The target was a bacterial DUF971 domain-containing protein, and the sequence used may represent only one domain of it. The binder was an antibody Fv, with residues numbered sequentially along each chain rather than by an antibody convention.

Target sequence: MKTPIKIERIEGAGVKIKWNSGEENLLGFETLRTHCPCATCREKRGDSSHSKPITGGTSLLKVIEHTKDEELKLNQIRLIGNYAIGLDWADGHSTGIYTFQYLNELTERA

Starting heavy and light chains: VH: DVQLQESGPGLVKPSQSLSLTCTVTGYSITRDSALNWIRQFPGNKLEWMGYINSSEYTLYNPSLKSRISITRDTSKNQFFLQLNSVTTEDTATYYCAINEGYISYWGQGTLVTVSA VL: DIVLTQSPTIMSVSPGEKVTLTCSASSSESNTAMYWYQQKPGSSPKVWIYSTSKLMSGVPARFSGSGSGTSYSLTISSMEAEDAASYFCLQTTLSLQTFGGGTKLELK

A model of the two together, with the target as the first chain:
């Protein structure tokens, strides 16, 4: 099990995480957006009461009035305590709380 | 209605181990949250001690790392603090707390006095 | 290690006065967040302000938070009797939570 010691936005690519294990991972913006763990995004994917965000699998994106570019542009990473981050997207979506456990699980997906 | 209750001995002798239980009702500790211990010293100073998460990963304050252990028992919906080799400087009110997103649930605290 | 300094340790304020509580960090770091806790005697601490400036649900609008870098503040626009409490700043990093020493706010 690991916890992040550095999290940074990499322009045009995604969020880079350096873990206390010494590993470094890059989570692409599309991966982060399509697996947003907020209630609305989980419902769109069919990831309701029985699933962890990462185990719900496929993204069931509905038509979004914002452009695809805005939907995948990350404006800010917010720290939530010492156990999670929030992501603020250019289309105004900001309700996802990505725990460090969830981020680790996302890095393990193919 | 979420409730956290600390329990354990109120008096511990120096060099022994301090062991506390947090009993949780109205909230499943299997949820993806941080299960914390925080203490407050005489004079009101607060110290975050550490947490355990839903995958049993632990994170400890470096000041306590060699002495602290946090564990949980999901079948009893409880989590535990063990602090080894205590001294009188470990006398404090001990709180358990759960962080889920921006929401924070706290117990009422239990005073533990370390005295010969 | 980050040290959070809160001064003064005790502040006495008359009803209706503006209150500013300060919190100074020993260094500026990336991937941090500042919180404020309120604690009344006999009760556990409560998160009052998160992410520097956002009020927890139920916190009166007379409270505000601000700051960046190493300097942060909690402001009460007009002191009320119920605001008398101890206030602690908290800086979180990816791996640690560090509390300031607190300011006890008293009604004069």
């Amino acid at each position: 099990m690991k916890t992040p010691i550095k999290i940074e936005r990499i322009e045009g690519a995604g969020v880079k995480i350096k873990w206390n294990s010494g590993e470094e991972n890059l989570l692409g913006f599309e991966t982060l957006r399509t697996h947003c763990p907020c209630a609305t995004c989980r419902e769109k994917r069919g990831d309701s009461s029985h699933s962890k965000p990462i185990t719900g699998g496929t993204s069931l994106l509905k038509v979004i009035e914002h452009t695809k570019d805005e939907e995948l542009k990350l404006n800010q990473i917010r720290l939530i305590g010492n156990y999670a981050i929030g992501l603020d997207w250019a289309d105004g979506h900001s309700t996802g709380i990505y725990t460090f456990q969830y981020l680790n699980e996302l890095t393990e997906r193919a | 209605d979420v409730q956290l209750q600390e329990s354990g001995p109120g008096l511990v002798k120096p060099s022994q181990s301090l062991s506390l239980t947090c009993t949780v009702t109205g909230y499943s500790i299997t949820r993806d949250s941080a299960l914390n211990w925080i203490r407050q010293f005489p004079g009101n100073k607060l110290e975050w001690m550490g947490y355990i998460n839903s995958s049993e990963y632990t994170l400890y304050n470096p000041s306590l790392k060699s002495r602290i252990s946090i564990t949980r028992d999901t079948s009893k919906n409880q989590f535990f603090l063990q602090l080894n080799s205590v001294t009188t400087e470990d006398t404090a009110t001990y709180y358990c707390a759960i962080n889920e997103g921006y929401i924070s649930y706290w117990g009422q605290g239990t005073l533990v006095t370390v005295s010969a | 290690d980050i040290v959070l300094t809160q001064s003064p340790t005790i502040m006495s304020v008359s009803p209706g006065e503006k209150v500013t509580l300060t919190c100074s960090a020993s260094s500026s770091e990336s991937n941090t967040a500042m919180y404020w806790y309120q604690q009344k005697p006999g009760s556990s601490p409560k998160v009052w302000i998160y992410s520097t400036s956002k009020l927890m649900s139920g916190v009166p609008a007379r409270f505000s938070g601000s700051g960046s870098g190493t300097s942060y503040s909690l402001t009460i626009s007009s002191m009320e009797a119920e605001d008398a409490a101890s206030y602690f700043c908290l800086q979180t990093t990816l791996s640690l939570q560090t509390f300031g020493g607190g300011t006890k706010l008293e009604l004069k």

The site on the target comprised the N-terminal stretch from Met1 to Ile7, a strand and loop segment from Arg78 to Tyr83, and Ile97 and Thr99 leading into a helix at Phe100 to Tyr102. All structures and binding outcomes described here were computed, and none was measured. Each round modified the best design so far, termed the reference, and was judged against it.

## Round 1: light Thr92Met

Light Thr92, in CDR-L3, lay against target Gly81 and hydrogen-bonded to its backbone. With methionine in its place, predicted affinity fell sharply, and the variant could not be positioned reliably. Glycine leaves its backbone exposed to close approach, which probably suited a short hydroxyl-bearing side chain better than a long, nonpolar one.

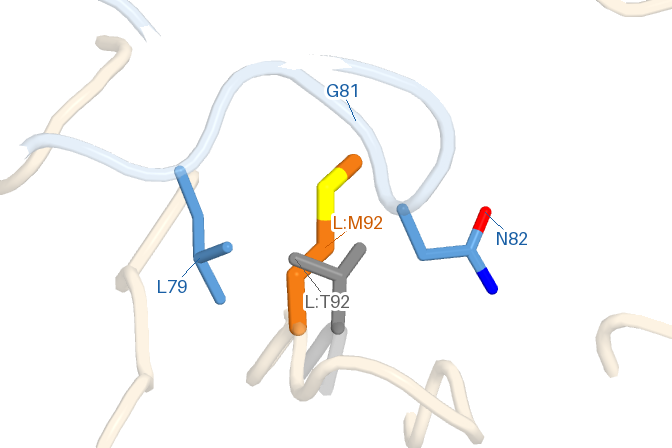
Light Thr92Met is shown beside target Leu79, Gly81 and Asn82, with the old side chain gray, the new one orange and target residues blue. Throughout, dashed lines are the polar contacts of just the one model drawn; the text goes by what most predictions agree on, which may be fewer bonds.

## Round 2: light Tyr35Arg and Thr92Lys

Light Tyr35, in CDR-L1, shared with light Thr92 the role of hydrogen-bonding to the backbone of target Gly81. When arginine and lysine were introduced together, binding was predicted to weaken greatly. No dependable complex emerged. Crowding long, positive side chains against this backbone was plausibly unfavorable, although the round could not apportion the loss.

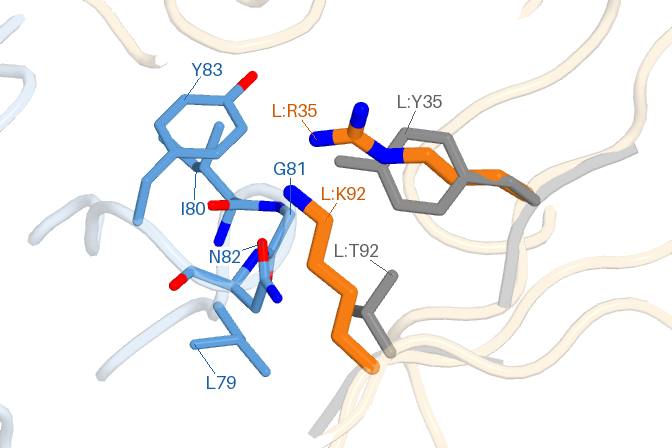
Light Tyr35Arg and Thr92Lys are overlaid on the reference pose near target Leu79 to Tyr83.

## Round 3: heavy Asn99Asp

Heavy Asn99, in CDR-H3, rested against target Tyr83. With aspartate installed, the Fv was expected to be a far poorer binder, and its orientation became uncertain. The two side chains are nearly identical in shape, so the likely cost lay in placing a negative charge beside an aromatic ring, or in losing the amide as a hydrogen-bond donor.

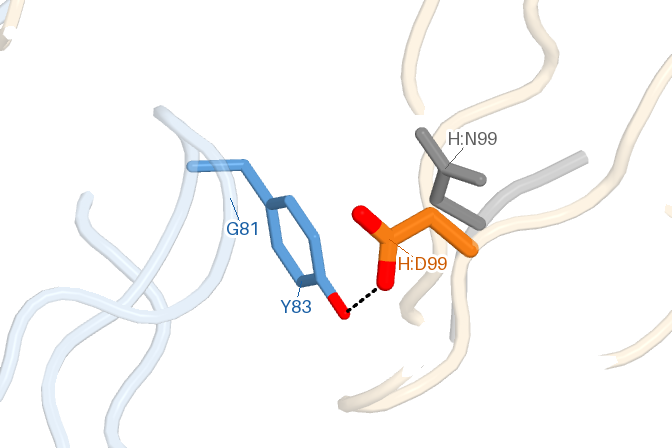
Heavy Asn99Asp is shown near target Gly81 and Tyr83.

## Round 4: light Met34Leu

Light Met34, in CDR-L1, had no persistent contact with the target. On substitution with leucine, predicted affinity improved, and the variant became the reference. Leucine also stayed clear of the target, while heavy Ser54 gained a hydrogen bond to target Gln101 and heavy Tyr57 lost contact with target Lys2. These distant changes did not clearly explain the gain, which may have come from altered packing beneath the loop.

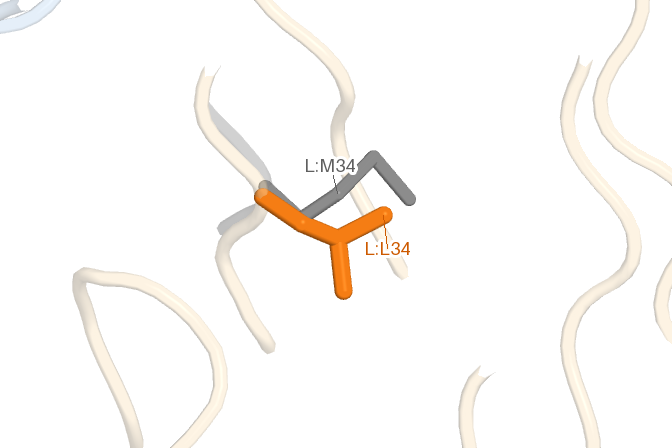
Light Met34Leu is shown with no target residue close enough to be drawn.

## Round 5: light Tyr35Pro

Proline replaced light Tyr35, the hydrogen-bond partner of the target Gly81 backbone. Binding was computed to be much weaker. Proline made no lasting contact, light Asn31 lost its bond to the backbone of target Ile7, and light Ala33 parted from target Leu79, although heavy Ser55 newly met target Met1. Proline therefore seemed both to remove the tyrosine's bond and to disturb the surrounding loop.

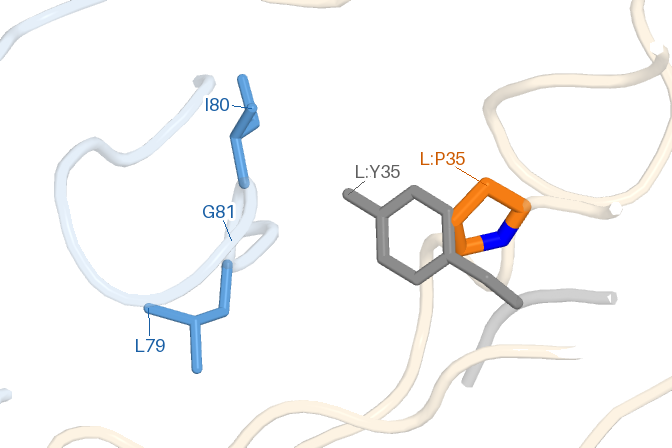
Light Tyr35Pro is shown near target Leu79, Ile80 and Gly81.

## Round 6: light Ala33Tyr

Light Ala33, in CDR-L1, set its methyl group against target Leu79. Carrying tyrosine there, the Fv was predicted to be a markedly inferior binder, with no well-defined docking. The alanine had probably filled a gap too narrow for an aromatic ring.

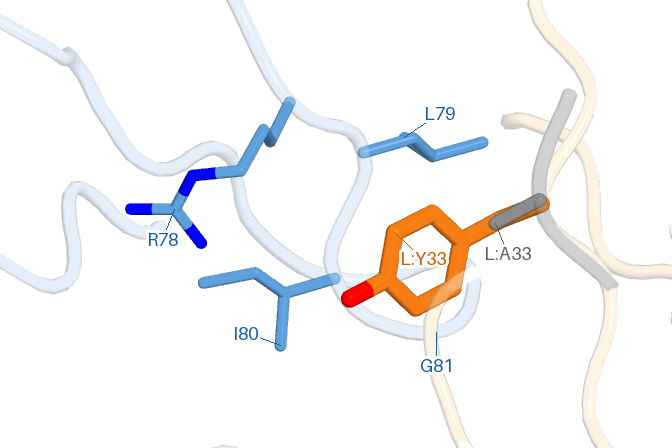
Light Ala33Tyr is overlaid on the reference pose beside target Arg78 to Gly81.

## Round 7: light Thr93Tyr

Light Thr93, in CDR-L3, only grazed target Leu79, Gly81 and Asn82. Its substitution with tyrosine lowered predicted affinity severely and left the binding geometry unresolved. Sparse contact did not necessarily mean spare room, and the ring may have displaced the adjacent light Thr92 and Leu94, both of which engaged the target.

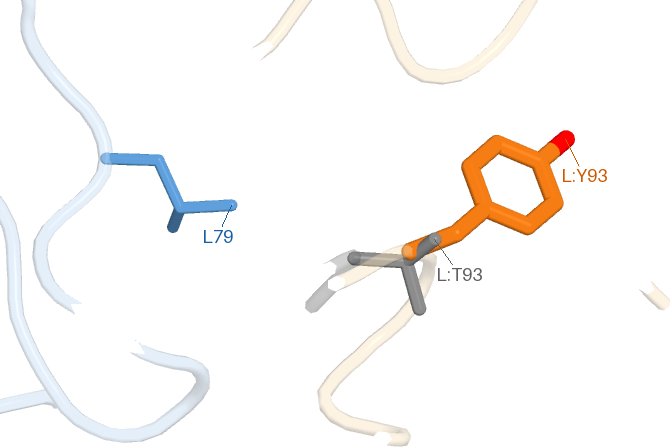
Light Thr93Tyr is overlaid on the reference pose near target Leu79.

## Round 8: heavy Asp32Asn

Heavy Asp32, in CDR-H1, contacted and hydrogen-bonded to target Thr99. When asparagine was introduced, binding was expected to stay about the same, and the reference was kept. Asparagine merely brushed Thr99. At target Gln101, heavy Asn53 took over hydrogen bonding from heavy Ser54, and heavy Tyr57 added a contact. The bond to Thr99 thus appeared dispensable, or was offset by this rearrangement.

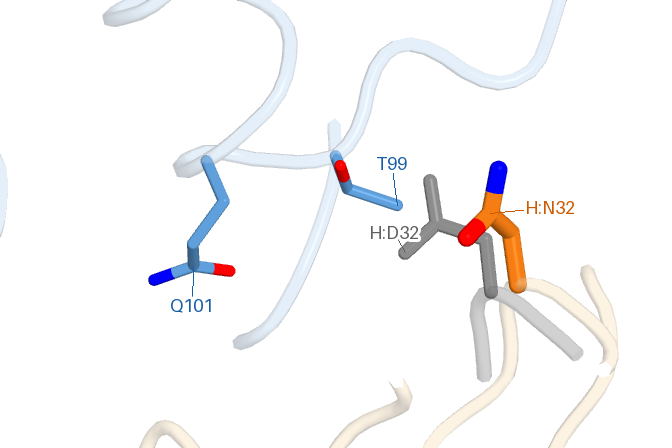
Heavy Asp32Asn is shown near target Thr99 and Gln101.

## Round 9: heavy Gly101Met

Heavy Gly101, in CDR-H3, hydrogen-bonded through its backbone to target Tyr83. With methionine installed, the Fv was modelled as an inferior binder. The new side chain reached target Ile80 and Ile97, and backbone bonding to Tyr83 passed to heavy Asn99 and Glu100. However, heavy Asp32, Ser54 and Tyr102 lost their bonds to target Thr99, Gln101 and Arg78, respectively. Accommodating a side chain apparently shifted the heavy chain at a cost exceeding the hydrophobic gain.

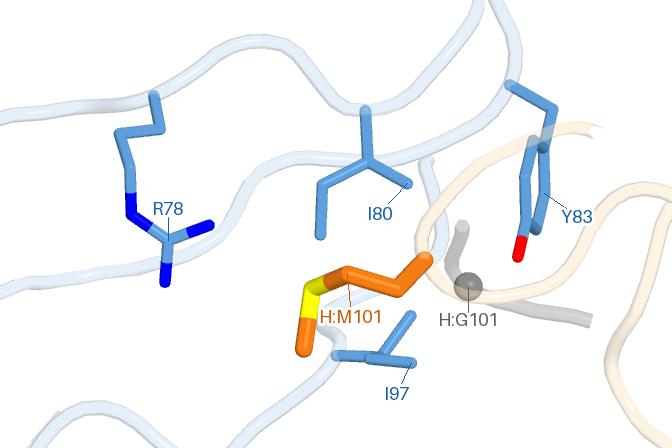
Heavy Gly101Met is shown among target Arg78, Ile80, Tyr83 and Ile97.

## Round 10: heavy Tyr51Pro

Heavy Tyr51, in CDR-H2, lay across target Asn82 and Tyr83 and hydrogen-bonded to the Asn82 backbone. Predicted affinity worsened with proline, which retained only a marginal contact with Asn82. Heavy Leu59 closed on that residue, and light Thr92 met target Leu79 and Asn82 but lost its bond to Gly81. The heavy-chain bonds to target Thr99 and Gln101 from Asp32 and Ser54 also disappeared. The tyrosine had probably braced the central loop in a way that this repacking could not replace.

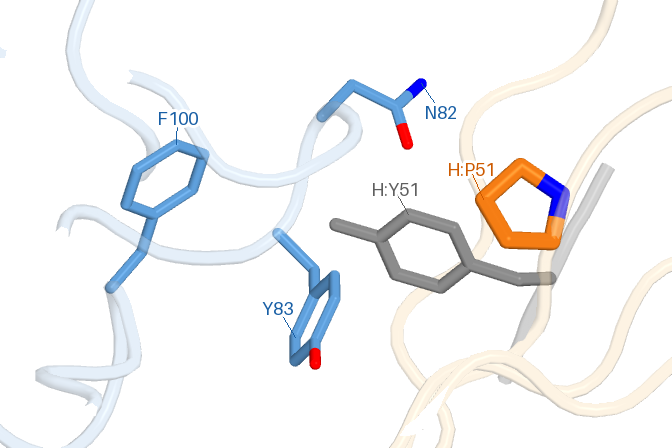
Heavy Tyr51Pro is shown near target Asn82, Tyr83 and Phe100.

## Round 11: light Tyr35Arg

Light Tyr35, still bonded to the target Gly81 backbone, was changed to arginine alone. Binding was predicted to weaken drastically, and no trustworthy arrangement was found. This substitution could therefore have sufficed for the loss in round 2. Arginine can donate hydrogen bonds, but as a flexible, charged residue it presumably could not reproduce the placement of the tyrosine hydroxyl.

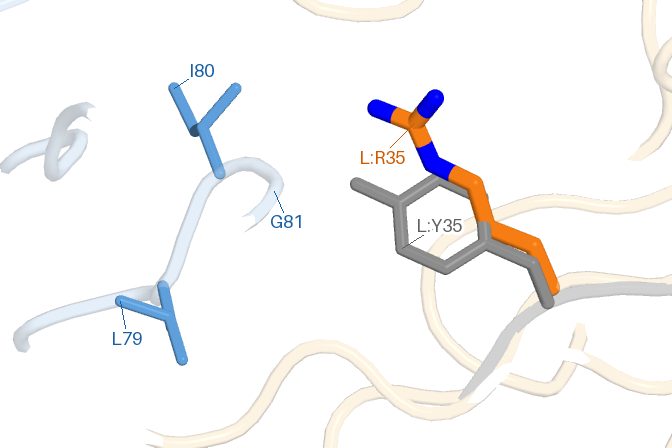
Light Tyr35Arg is overlaid on the reference pose near target Leu79, Ile80 and Gly81.

## Round 12: heavy Ile103Thr and light Leu94Tyr

Heavy Ile103, in CDR-H3, made no sustained target contact, whereas light Leu94, in CDR-L3, nestled against target Pro4, Ile5, Lys6, Ile7 and Phe100. With threonine and tyrosine installed, respectively, the Fv was predicted to be a superior binder and became the reference.

The tyrosine preserved the leucine's contacts, extended to target Leu79 and hydrogen-bonded to the Ile7 backbone, while the threonine remained out of contact. Heavy Tyr57 and Leu59 gained contacts with target Gln101 and Met1, respectively, and heavy Asp32 and Ser54 lost their bonds to Thr99 and Gln101. A ring tipped with a hydroxyl plausibly suited this largely hydrophobic patch bordered by accessible backbone, but neither substitution was tested alone.

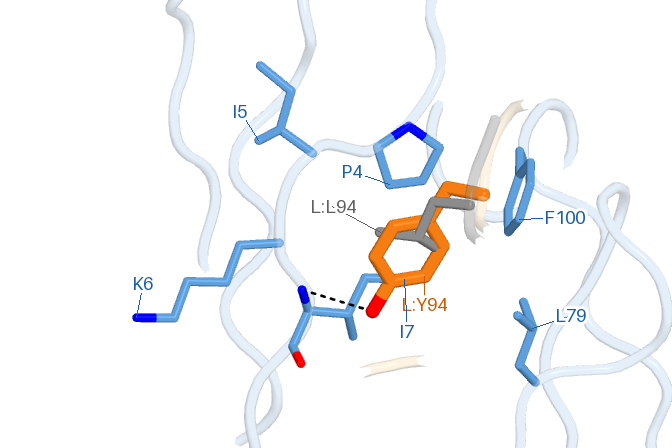
Light Leu94Tyr is shown among target Pro4 to Ile7, Leu79 and Phe100.

## Round 13: light Thr93Lys and Ser95Gln

Light Thr93 skirted target Leu79, Gly81 and Asn82, and light Ser95 lay at the fringe of Asn82. With lysine and glutamine in their respective places, predicted affinity dropped steeply and the complex was poorly defined. Either substitution could have been responsible, though the result agreed with round 7 in suggesting little room for larger residues beside light position 94.

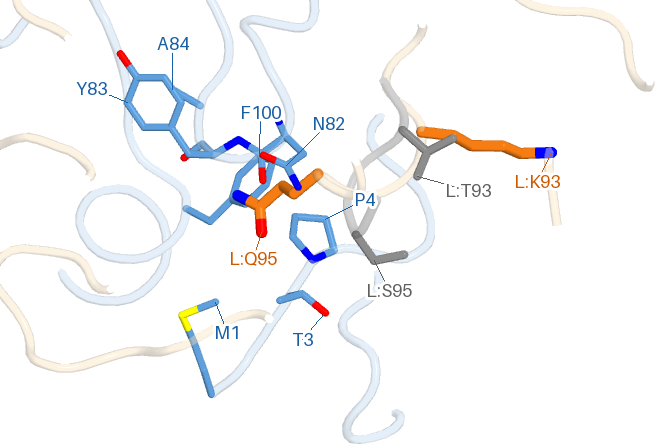
Light Thr93Lys and Ser95Gln are overlaid on the reference pose near target Met1, Pro4, Asn82, Tyr83 and Phe100.

## Round 14: heavy Tyr57Val and light Tyr94Trp

Heavy Tyr57, in CDR-H2, contacted target Met1 and Gln101. Light Tyr94 covered target Pro4 to Ile7, Leu79 and Phe100 and bonded to the Ile7 backbone. When valine and tryptophan were introduced, respectively, much weaker binding was expected, and no reliable placement was obtained. Valine may have been too short, or tryptophan too broad and unable to keep the bond, but the effects could not be separated.

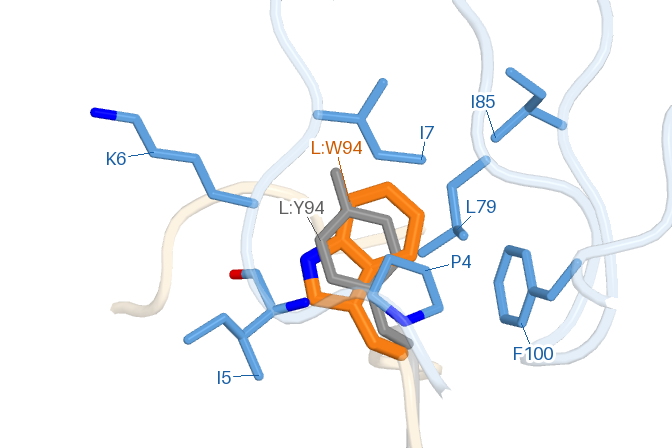
Light Tyr94Trp is shown among target Pro4 to Ile7, Leu79, Ile85 and Phe100.

## Round 15: heavy Tyr102Asp

Heavy Tyr102, in CDR-H3, hydrogen-bonded to target Arg78 and leaned on Ile80. With aspartate installed, the Fv was computed to be a better binder, and it became the reference. Aspartate made only glancing contact with target Arg78 to Gly81. Heavy Asp32 recovered its bond to target Thr99, and heavy Asn99 and light Tyr35 settled against target Tyr83 and Gly81, respectively. Removing the ring may have let the interface seat more closely. A negative charge near Arg78 may also have helped, although no salt bridge was seen.

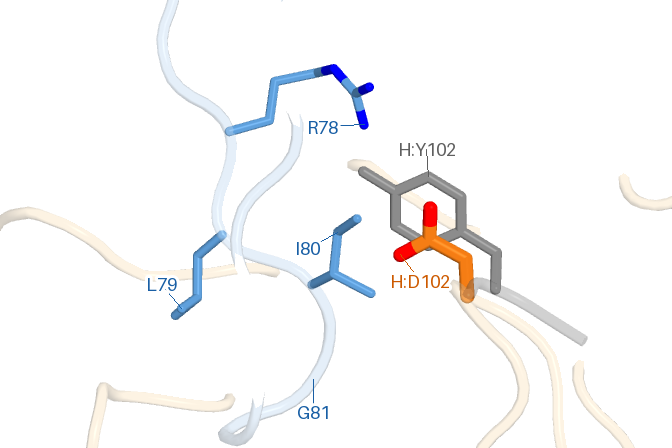
Heavy Tyr102Asp is shown beside target Arg78 to Gly81.

## Round 16: light Tyr35Phe and Thr92Ser

Light Tyr35 and Thr92 each touched target Gly81 and bonded to its backbone. On their substitution with phenylalanine and serine, predicted affinity declined greatly. Phenylalanine scarcely reached Gly81, serine kept contact without a hydrogen bond, and light Gln97 lost its bond to target Asn82. Only a hydroxyl and a methyl group had been removed, which suggested that this region demanded precise geometry, although the individual contributions remained unknown.

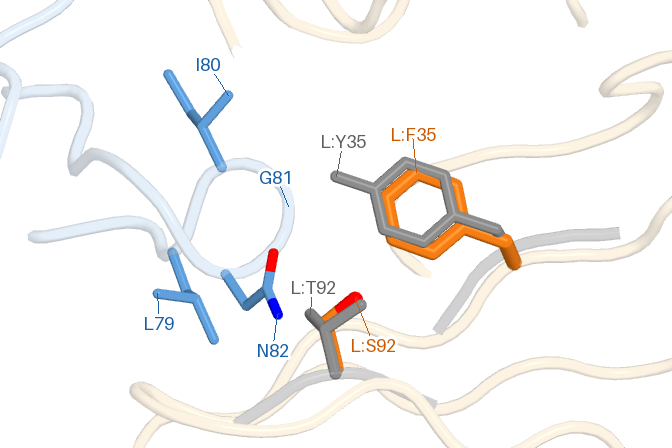
Light Tyr35Phe and Thr92Ser are shown near target Leu79 to Asn82.

## Round 17: heavy Gly101Phe and light Gln97Trp

Heavy Gly101 bonded through its backbone to target Tyr83, and light Gln97, in CDR-L3, contacted and hydrogen-bonded to target Asn82. When phenylalanine and tryptophan were introduced, respectively, binding was predicted to weaken substantially. Both positions kept their hydrogen bonds, and phenylalanine reached target Ile80 and Ile97. Yet heavy Asn99 lost contact with Tyr83, and light Tyr35 no longer fitted closely against Gly81. The added bulk may have wedged the interface open, with neither substitution identifiable as the sole cause.

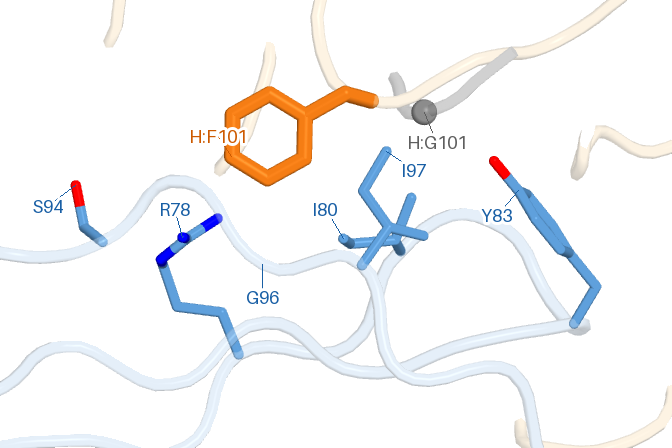
Heavy Gly101Phe is shown near target Arg78, Ile80, Tyr83 and Ile97.

## The resulting design and the preferences of the target

The best design was the reference established in round 15, carrying light Met34Leu and Leu94Tyr with heavy Tyr102Asp and Ile103Thr. It was predicted to bind far better than the starting Fv, and its interface was modelled with confidence.

Final heavy and light chains: VH: DVQLQESGPGLVKPSQSLSLTCTVTGYSITRDSALNWIRQFPGNKLEWMGYINSSEYTLYNPSLKSRISITRDTSKNQFFLQLNSVTTEDTATYYCAINEGDTSYWGQGTLVTVSA VL: DIVLTQSPTIMSVSPGEKVTLTCSASSSESNTALYWYQQKPGSSPKVWIYSTSKLMSGVPARFSGSGSGTSYSLTISSMEAEDAASYFCLQTTYSLQTFGGGTKLELK

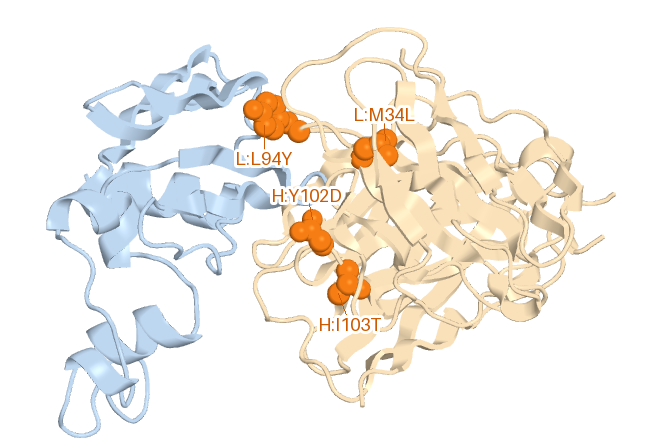
The final complex is shown with the target pale blue, the binder pale orange and side chains that differ from the start as orange spheres.

The predictions favored a close, polar fit around target Gly81, Asn82 and Tyr83. Light Tyr35 and Thr92 supplied hydroxyls to the Gly81 backbone, light Gln97 and heavy Tyr51 bonded to Asn82, and neutral heavy Asn99 and the backbone of heavy Gly101 met Tyr83. The hydrophobic patch around target Pro4, Ile7 and Phe100 accepted a tyrosine at light position 94 that also bonded to backbone, although its benefit was seen only together with heavy Ile103Thr.

Away from direct contact, leucine was preferred to methionine at light position 34. Near target Arg78, a short acidic residue at heavy position 102 was preferred to tyrosine, while light Lys54 remained an untested source of possible repulsion. Heavy position 32, facing target Thr99, tolerated either aspartate or asparagine.

The predictions argued against added bulk at light positions 33 and 93 or heavy position 101, a negative charge at heavy position 99, and proline in place of light Tyr35 or heavy Tyr51. Most consistently, they favored leaving the hydroxyl-bearing partners of target Gly81 intact.